Client: The target is urease subunit beta from Bacillus sp.: MIPGEYVLKKEPILCNQNKQTIKIRVLNRGDRPVQVGSHFHFFEVNQSLQFHREKAFGMRLNIPAGTAVRFEPGDAKEVEIIPFSGERKVYGLNNVTNGSVEMGKRK

The starting antibody Fv, numbered sequentially along each chain, is: VH: QVQLVQSGAEVKKPGASVKVSCKASGYTFTDYSMHWVRQAPGQGLEWMGRIYPDDGETKYAPRLQDRVTMTRDTSTSTVYMELSSLRSEDTAVYYCARLGKVGLAYWGQGTTVTVSS VL: DVVMTQSPLSLPVTLGQPASISCKSSQSLLDDIGVNFLNWFQQRPGQSPRRLIYEASKRDSGVPDRFSGSGSGTDFTLKISRVEAEDVGVYYCMQQLHTPYTFGQGTRLEIK

Co-folded model of the target and the binder:
């Protein structure tokens, strides 16, 4: 397990750029709705969702905890994503989202 | 097979309101947005807005937002468009349409609304 | 609002000959995910519109392969490789990226 080494180094470079949100447009190319919860690792969302997936590594939806966004089949939405809280490392990788992340699956 | 069946033609006086229905069948109603598009006689198409049937969220064209209301009834798989304060220039055929950005699109048969004094 | 401009507005065509319709957008319809949100619709006389093309170049299911779309950004073209009698009608482009979604003025295709 990567030890709390988001290595958000105590150096200024790492520690203080932690609230940068980004907006991305997400297109659902599937034939089913996809629902993504607030703490799901956005990089890992259903493959039917097309977006700049590389920008979503270590990111989640910037929405209230316990809520979700529904992506209608054949439609697109602009959403805001935010880094997971806790340690953020210039080294990027974040196992916190692995294993316990809610699966944004169709119903 | 997907069908969108709209309510019948309406004749209204200026200042009145009209409510057009669109009943959906052949697919899961709450999975897809529904749009309304109108076409004045001899003219092109104008997007009026859309509704998400799941939660009822709407987006309206700014030119109409003060006069249009879209609603749905999930128990009957029906969307409604209401246009108030009617004017003669609202005379048009009104279409409901399932207009996904990808995949198949479907249109209702249209509802003629005539506004005349 | 994004203005969609079609040309020509009237298009007489001999049966069996190709037809081409231009659509220009006042803003780019190419999103940062690499998708052009441009549709083409056909409206036959007395009928509801029918979508032919989405994403500028993809045919809807059941649309004959003589219809093709091309273009990106602000300039788009619908082509019919061999016009048939059932192709008579009005053709509209529509952008579906920037609300309010907007249509071109229409191109009336007629057999001469």
């Amino acid at each position: 397990m990567i030890p709390g080494e988001y290595v958000l180094k105590k150096e200024p470079i790492l520690c203080n750029q932690n609230k940068q949100t980004i907006k991305i447009r997400v297109l659902n190319r599937g034939d089913r709705p996809v629902q993504v919860g607030s703490h799901f690792h956005f990089f890992e969302v259903n493959q039917s969702l097309q977006f700049h997936r590389e920008k979503a590594f270590g990111m989640r939806l910037n929405i209230p905890a316990g809520t979700a966004v529904r992506f209608e089949p054949g439609d697109a939405k602009e959403v805001e994503i935010i880094p997971f809280s806790g340690e953020r490392k210039v080294y990027g990788l974040n196992n916190v989202t692995n294993g316990s992340v809610e699966m944004g699956k169709r119903k | 097979q997907v069908q969108l069946v709209q309510s019948g033609a309406e004749v209204k006086k200026p200042g009145a309101s009209v409510k057009v229905s669109c009943k959906a069948s052949g697919y899961t109603f709450t999975d897809y947005s529904m749009h309304w598009v109108r076409q004045a006689p001899g003219q092109g198409l104008e997007w009026m807005g859309r509704i998400y049937p799941d939660d009822g969220e709407t987006k309206y064209a700014p030119r109409l937002q003060d006069r249009v209301t879209m609603t749905r009834d999930t128990s009957t798989s029906t969307v409604y468009m209401e246009l108030s304060s009617l004017r003669s220039e609202d005379t048009a055929v009104y279409y409901c349409a399932r207009l996904g950005k990808v995949g198949l699109a479907y249109w209702g048969q249209g509802t003629t609304v005539t506004v005349s004094s | 609002d994004v203005v969609m401009t079609q040309s020509p507005l009237s298009l007489p065509v001999t049966l069996g000959q190709p037809a081409s319709i231009s659509c220009k957008s006042s803003q780019s319809l190419l999103d940062d995910i690499g998708v052009n949100f441009l549709n083409w619709f056909q409206q036959r006389p007395g009928q509801s519109p029918r979508r032919l093309i989405y994403e500028a170049s993809k045919r809807d299911s059941g649309v004959p392969d003589r219809f093709s779309g091309s273009g990106s950004g602000t300039d788009f073209t619908l082509k019919i490789s061999r016009v048939e009698a059932e192709d008579v009608g009005v053709y509209y482009c529509m952008q579906q990226l920037h609300t309010p979604y907007t249509f071109g003025q229409g191109t009336r295709l007629e057999i001469k």

Consultant: Every structure here, and every verdict on whether binding rises, falls or holds, is computed rather than measured.

Client: What does VH V102N do to affinity for the target?

Consultant: It probably reduces predicted affinity, so the starting design remains our reference, the best so far. In CDR-H3, V102 rests against target L27 and G74 and forms a backbone hydrogen bond with G74. Asparagine keeps that bond and the L27 contact but loses the G74 packing. Despite new contacts with target E72 and K77, salt bridges to target R70 and D75 disappear, which may tip the balance.

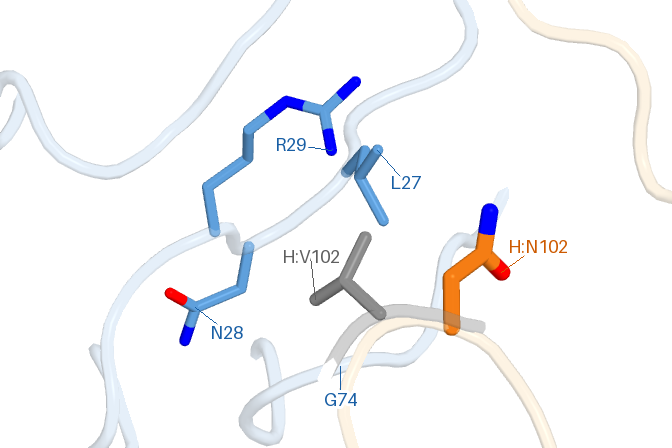
VH V102N near target L27, R29 and G74, with the old side chain gray, the new one orange and target residues blue. These views use one predicted model apiece and draw its polar contacts as dashes; the discussion ignores those that don't recur across predictions.

Client: Would the VH V102L variant outcompete the reference for the target?

Consultant: No, it is predicted to lose. The variant cannot be placed reliably on the target, so its contacts are unknown. Leucine is hydrophobic like valine but larger, suggesting limited room beside target L27 and G74.

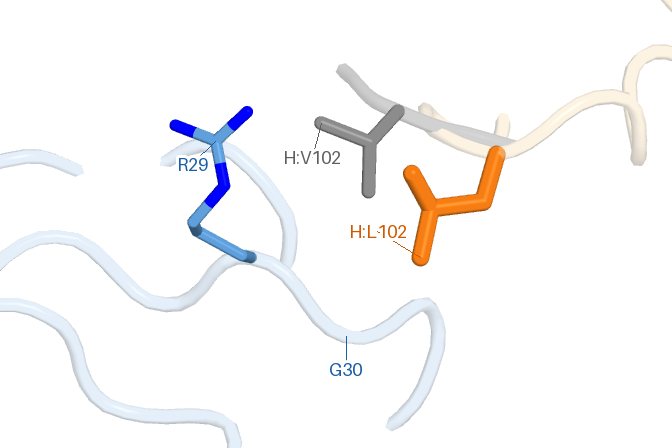
VH V102L near target R29 and G30, with the old binder laid onto the new pose.

Client: Would VH K101Y bind more weakly than the reference, or more strongly?

Consultant: Far more weakly, by prediction. This CDR-H3 lysine lies against target D75 and A76, forms a salt bridge with D75 and bonds backbone to backbone with G74. The variant has no dependable pose. Trading a flexible cation for a bulky ring plausibly costs both charge pairing and fit.

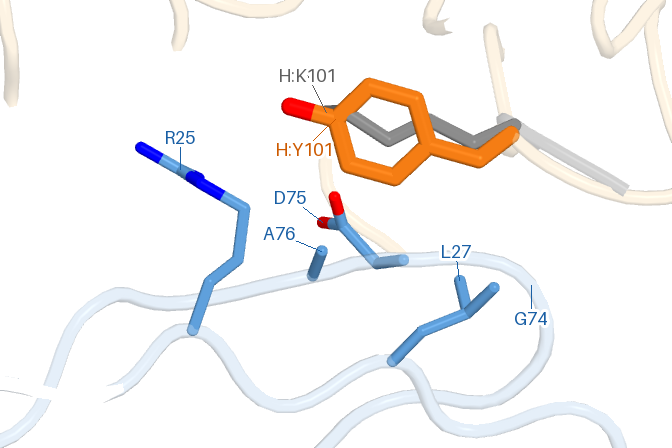
VH K101Y near target G74, D75 and A76.

Client: Is the binder worse than the reference after VH V102T?

Consultant: No, it is expected to bind about the same, and the reference stays. Threonine, close to valine in size and shape, preserves the contacts with target L27 and G74 and adds a hydrogen bond to target R29. Contacts around target R70 rearrange, including loss of its salt bridge with VH D31, which may offset the gain.

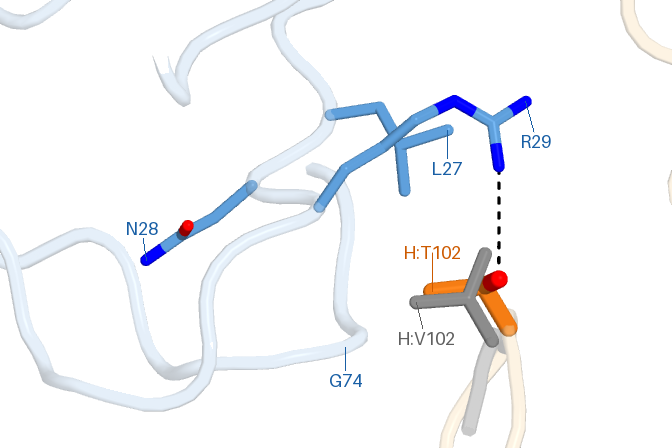
VH V102T near target L27, R29 and G74.

Client: What's the binding verdict on VH K101G?

Consultant: Probably unfavorable: weaker predicted binding. Glycine only grazes target P73 and G74, giving up the salt bridge to D75, and both VH 101 and 102 lose their backbone bonds to G74. Other binder residues move against target L27, D75 and A76, apparently without fully compensating.

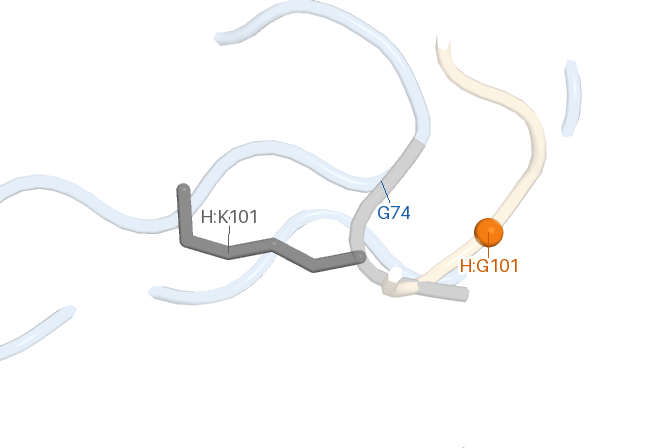
VH K101G near target G74, with the old binder laid onto the new pose.

Client: What do VH Y32H, S33G and K101G with VL D32E do to affinity?

Consultant: They leave predicted affinity about level, so none is kept. VH H32 meets target P73 as tyrosine does, and VH G33 gains a backbone hydrogen bond to target E72. VL E32 retains its hold on target H52 and reaches the backbone of R25. VH G101 again gives up the salt bridge to target D75. The gains may balance that loss, but individual effects cannot be separated.

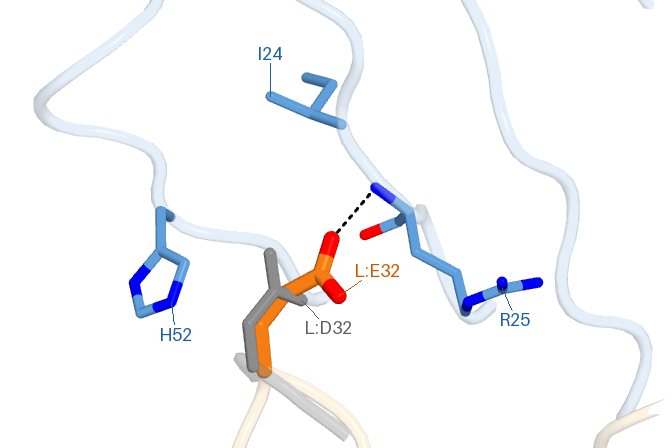
VL D32E near target I24, R25 and H52.

Client: Would VH S33K, D54S and K101Y with VL I33S outcompete the reference?

Consultant: No, it is predicted to lose badly, and no reliable pose emerges. The mutations remove the charges pairing with target R70 and D75, along with the isoleucine resting on target L27 and F51. VH K101Y is very damaging alone and could suffice, so this says little about the others.

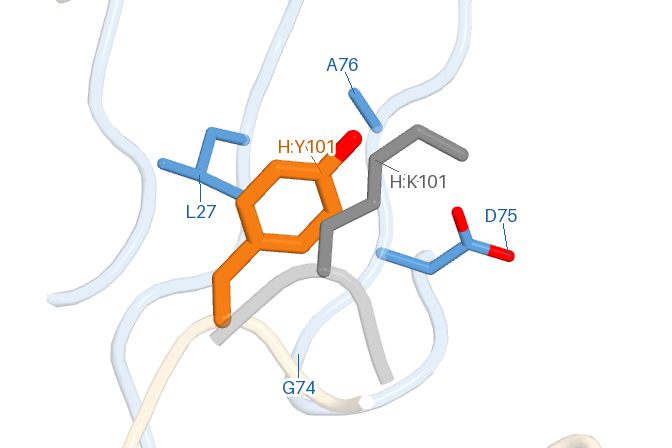
VH K101Y near target L27, G74, D75 and A76.

Client: Would VH V102I bind more weakly or more strongly than the reference?

Consultant: Much more weakly, the prediction says. There is no trustworthy pose to compare with valine's fit against target L27 and G74. Since leucine also fares poorly while threonine is tolerated, a small, valine-like shape seems to matter more than hydrophobicity.

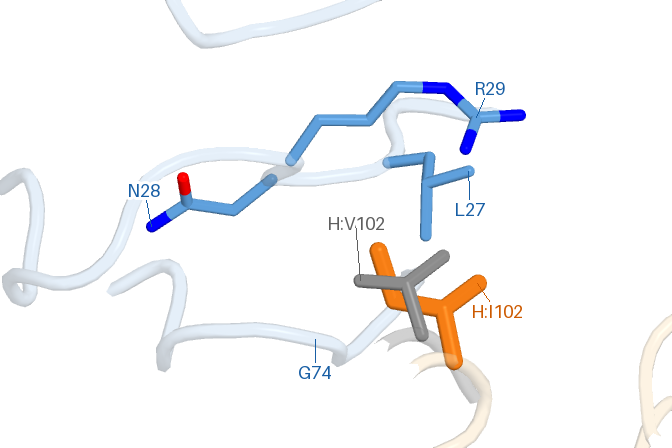
VH V102I near target L27, R29 and G74.

Client: Is the binder worse after VH D54Y?

Consultant: No, it is predicted to bind better, and this variant becomes the reference. In CDR-H2, aspartate both touches target R70 and forms a salt bridge with it. Tyrosine keeps the packing without the charge pair, while VL D32 loses its packing against target H52. An aromatic ring offers arginine a broad surface and costs less to desolvate than a carboxylate, which may explain the gain.

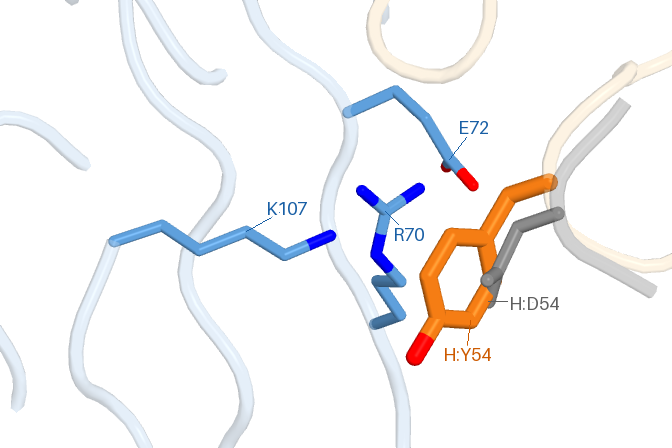
VH D54Y near target R70, E72 and K107.

Client: What's the binding verdict on adding VH Y32H?

Consultant: Favorable: stronger predicted binding, so it joins VH D54Y in the reference. Either ring at this CDR-H1 position sits against target P73, and the differences lie elsewhere. VH S33 gains a backbone hydrogen bond to target E72, while VH Y52 and L99 meet target K77 and D75, respectively. VH K101 and V102 loosen their contacts with target G74. The smaller ring may let the loops settle differently.

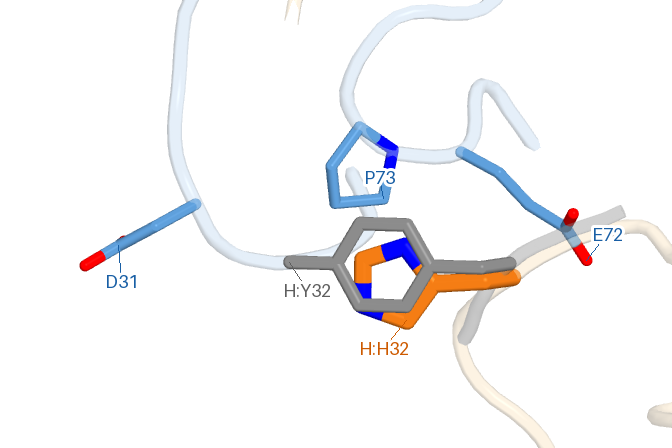
VH Y32H near target D31, E72 and P73.

Client: What does VH L99R with VL D32N, E55Y and K58Y do to affinity?

Consultant: It sharply reduces predicted affinity. In the reference, VH L99 lies against target D75, VL D32 pairs with target K55, and VL E55 pairs with target R29, near the like-charged VL K58. Losing those salt bridges may outweigh any relief of repulsion, but with the variant's placement uncertain, no single mutation can be blamed.

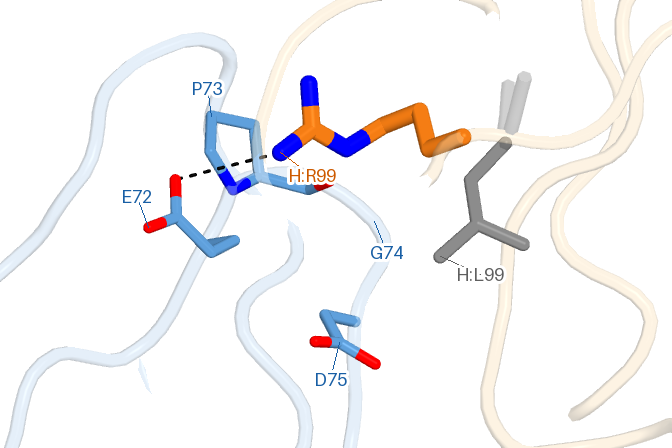
VH L99R near target E72, P73, G74 and D75.

Client: Would VH Y52K, L99K and V102T with VL F37W outcompete the reference?

Consultant: Yes, it is predicted to, and all of them enter the reference. In CDR-H3, K99 replaces leucine's simple contact with target D75 by a salt bridge, plus a hydrogen bond to the G74 backbone. In CDR-L1, W37 covers target L27 and A76, where phenylalanine covers R25 and A76. VH T102 stays against target L27. VH K52 still touches target E72, but loses tyrosine's hydrogen bond to D75 and sits near the like-charged K77. The new charge pair and larger ring are plausible contributors, though neither is tested alone.

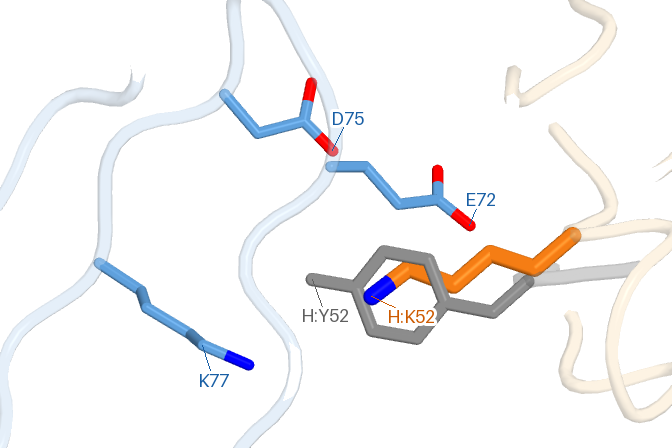
VH Y52K near target E72, D75 and K77.

Client: Would VL D32E bind more weakly than this reference, or more strongly?

Consultant: Probably neither; the predictions are roughly equal, so aspartate stays. Both residues make a backbone hydrogen bond to target H52. The longer glutamate also touches target R25 and bonds to its backbone, but VH T102 and VL I33 lose contact with target L27, perhaps cancelling the benefit.

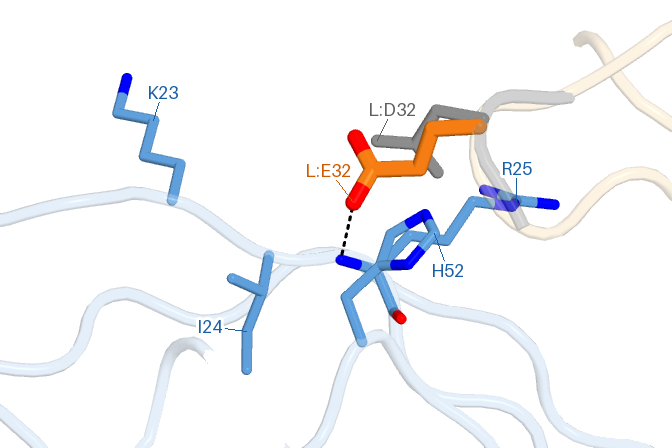
VL D32E near target K23, R25 and H52.

Client: Is the binder worse after VH S33A?

Consultant: No, modelled binding is about the same, and serine stays. Serine hydrogen-bonds to target E72 through both backbone and side chain, whereas alanine hardly reaches it. The contacts do not explain why that loss costs so little.

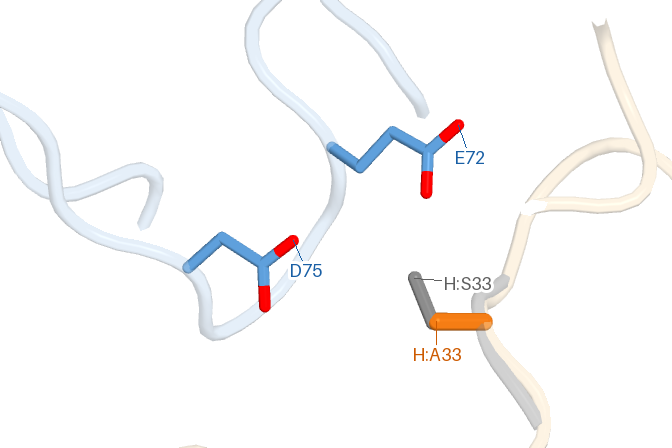
VH S33A near target E72 and D75.

Client: Which design comes out best overall?

Consultant: The one carrying VH Y32H, Y52K, D54Y, L99K and V102T with VL F37W, predicted to bind far better than the start: VH: QVQLVQSGAEVKKPGASVKVSCKASGYTFTDHSMHWVRQAPGQGLEWMGRIKPYDGETKYAPRLQDRVTMTRDTSTSTVYMELSSLRSEDTAVYYCARKGKTGLAYWGQGTTVTVSS VL: DVVMTQSPLSLPVTLGQPASISCKSSQSLLDDIGVNWLNWFQQRPGQSPRRLIYEASKRDSGVPDRFSGSGSGTDFTLKISRVEAEDVGVYYCMQQLHTPYTFGQGTRLEIK

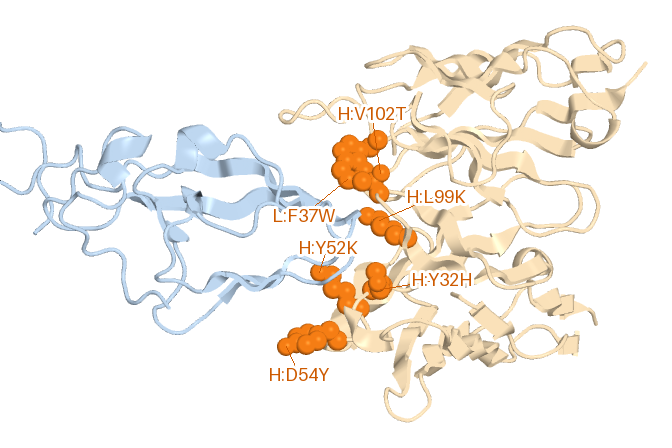
The whole final complex, with the target pale blue, the binder pale orange and side chains that differ from the start as orange spheres.

Client: What does this target want from a binder?

Consultant: Along the target stretch from R70 to D75, the predictions favor tyrosine at VH 54 against R70 and histidine at VH 32 against P73, each supported by a single mutation. Lysine at VH 99, pairing with target D75, and tryptophan at VL 37, over target L27 and A76, are favored as part of a group with VH K52 and T102.

The confidently modelled final interface also places hydrophobic VL I33 against target L27 and F51, and acidic residues against target arginines: VH D31 with R32, VL D31 with R25 and VL E55 with R29. None of these is varied alone.

The predictions favor keeping VH 102 compact, as valine or threonine, and tolerate glutamate at VL 32 or alanine at VH 33. They argue against leucine, isoleucine and probably asparagine at VH 102, and against replacing VH K101 with tyrosine or, probably, with glycine on its own.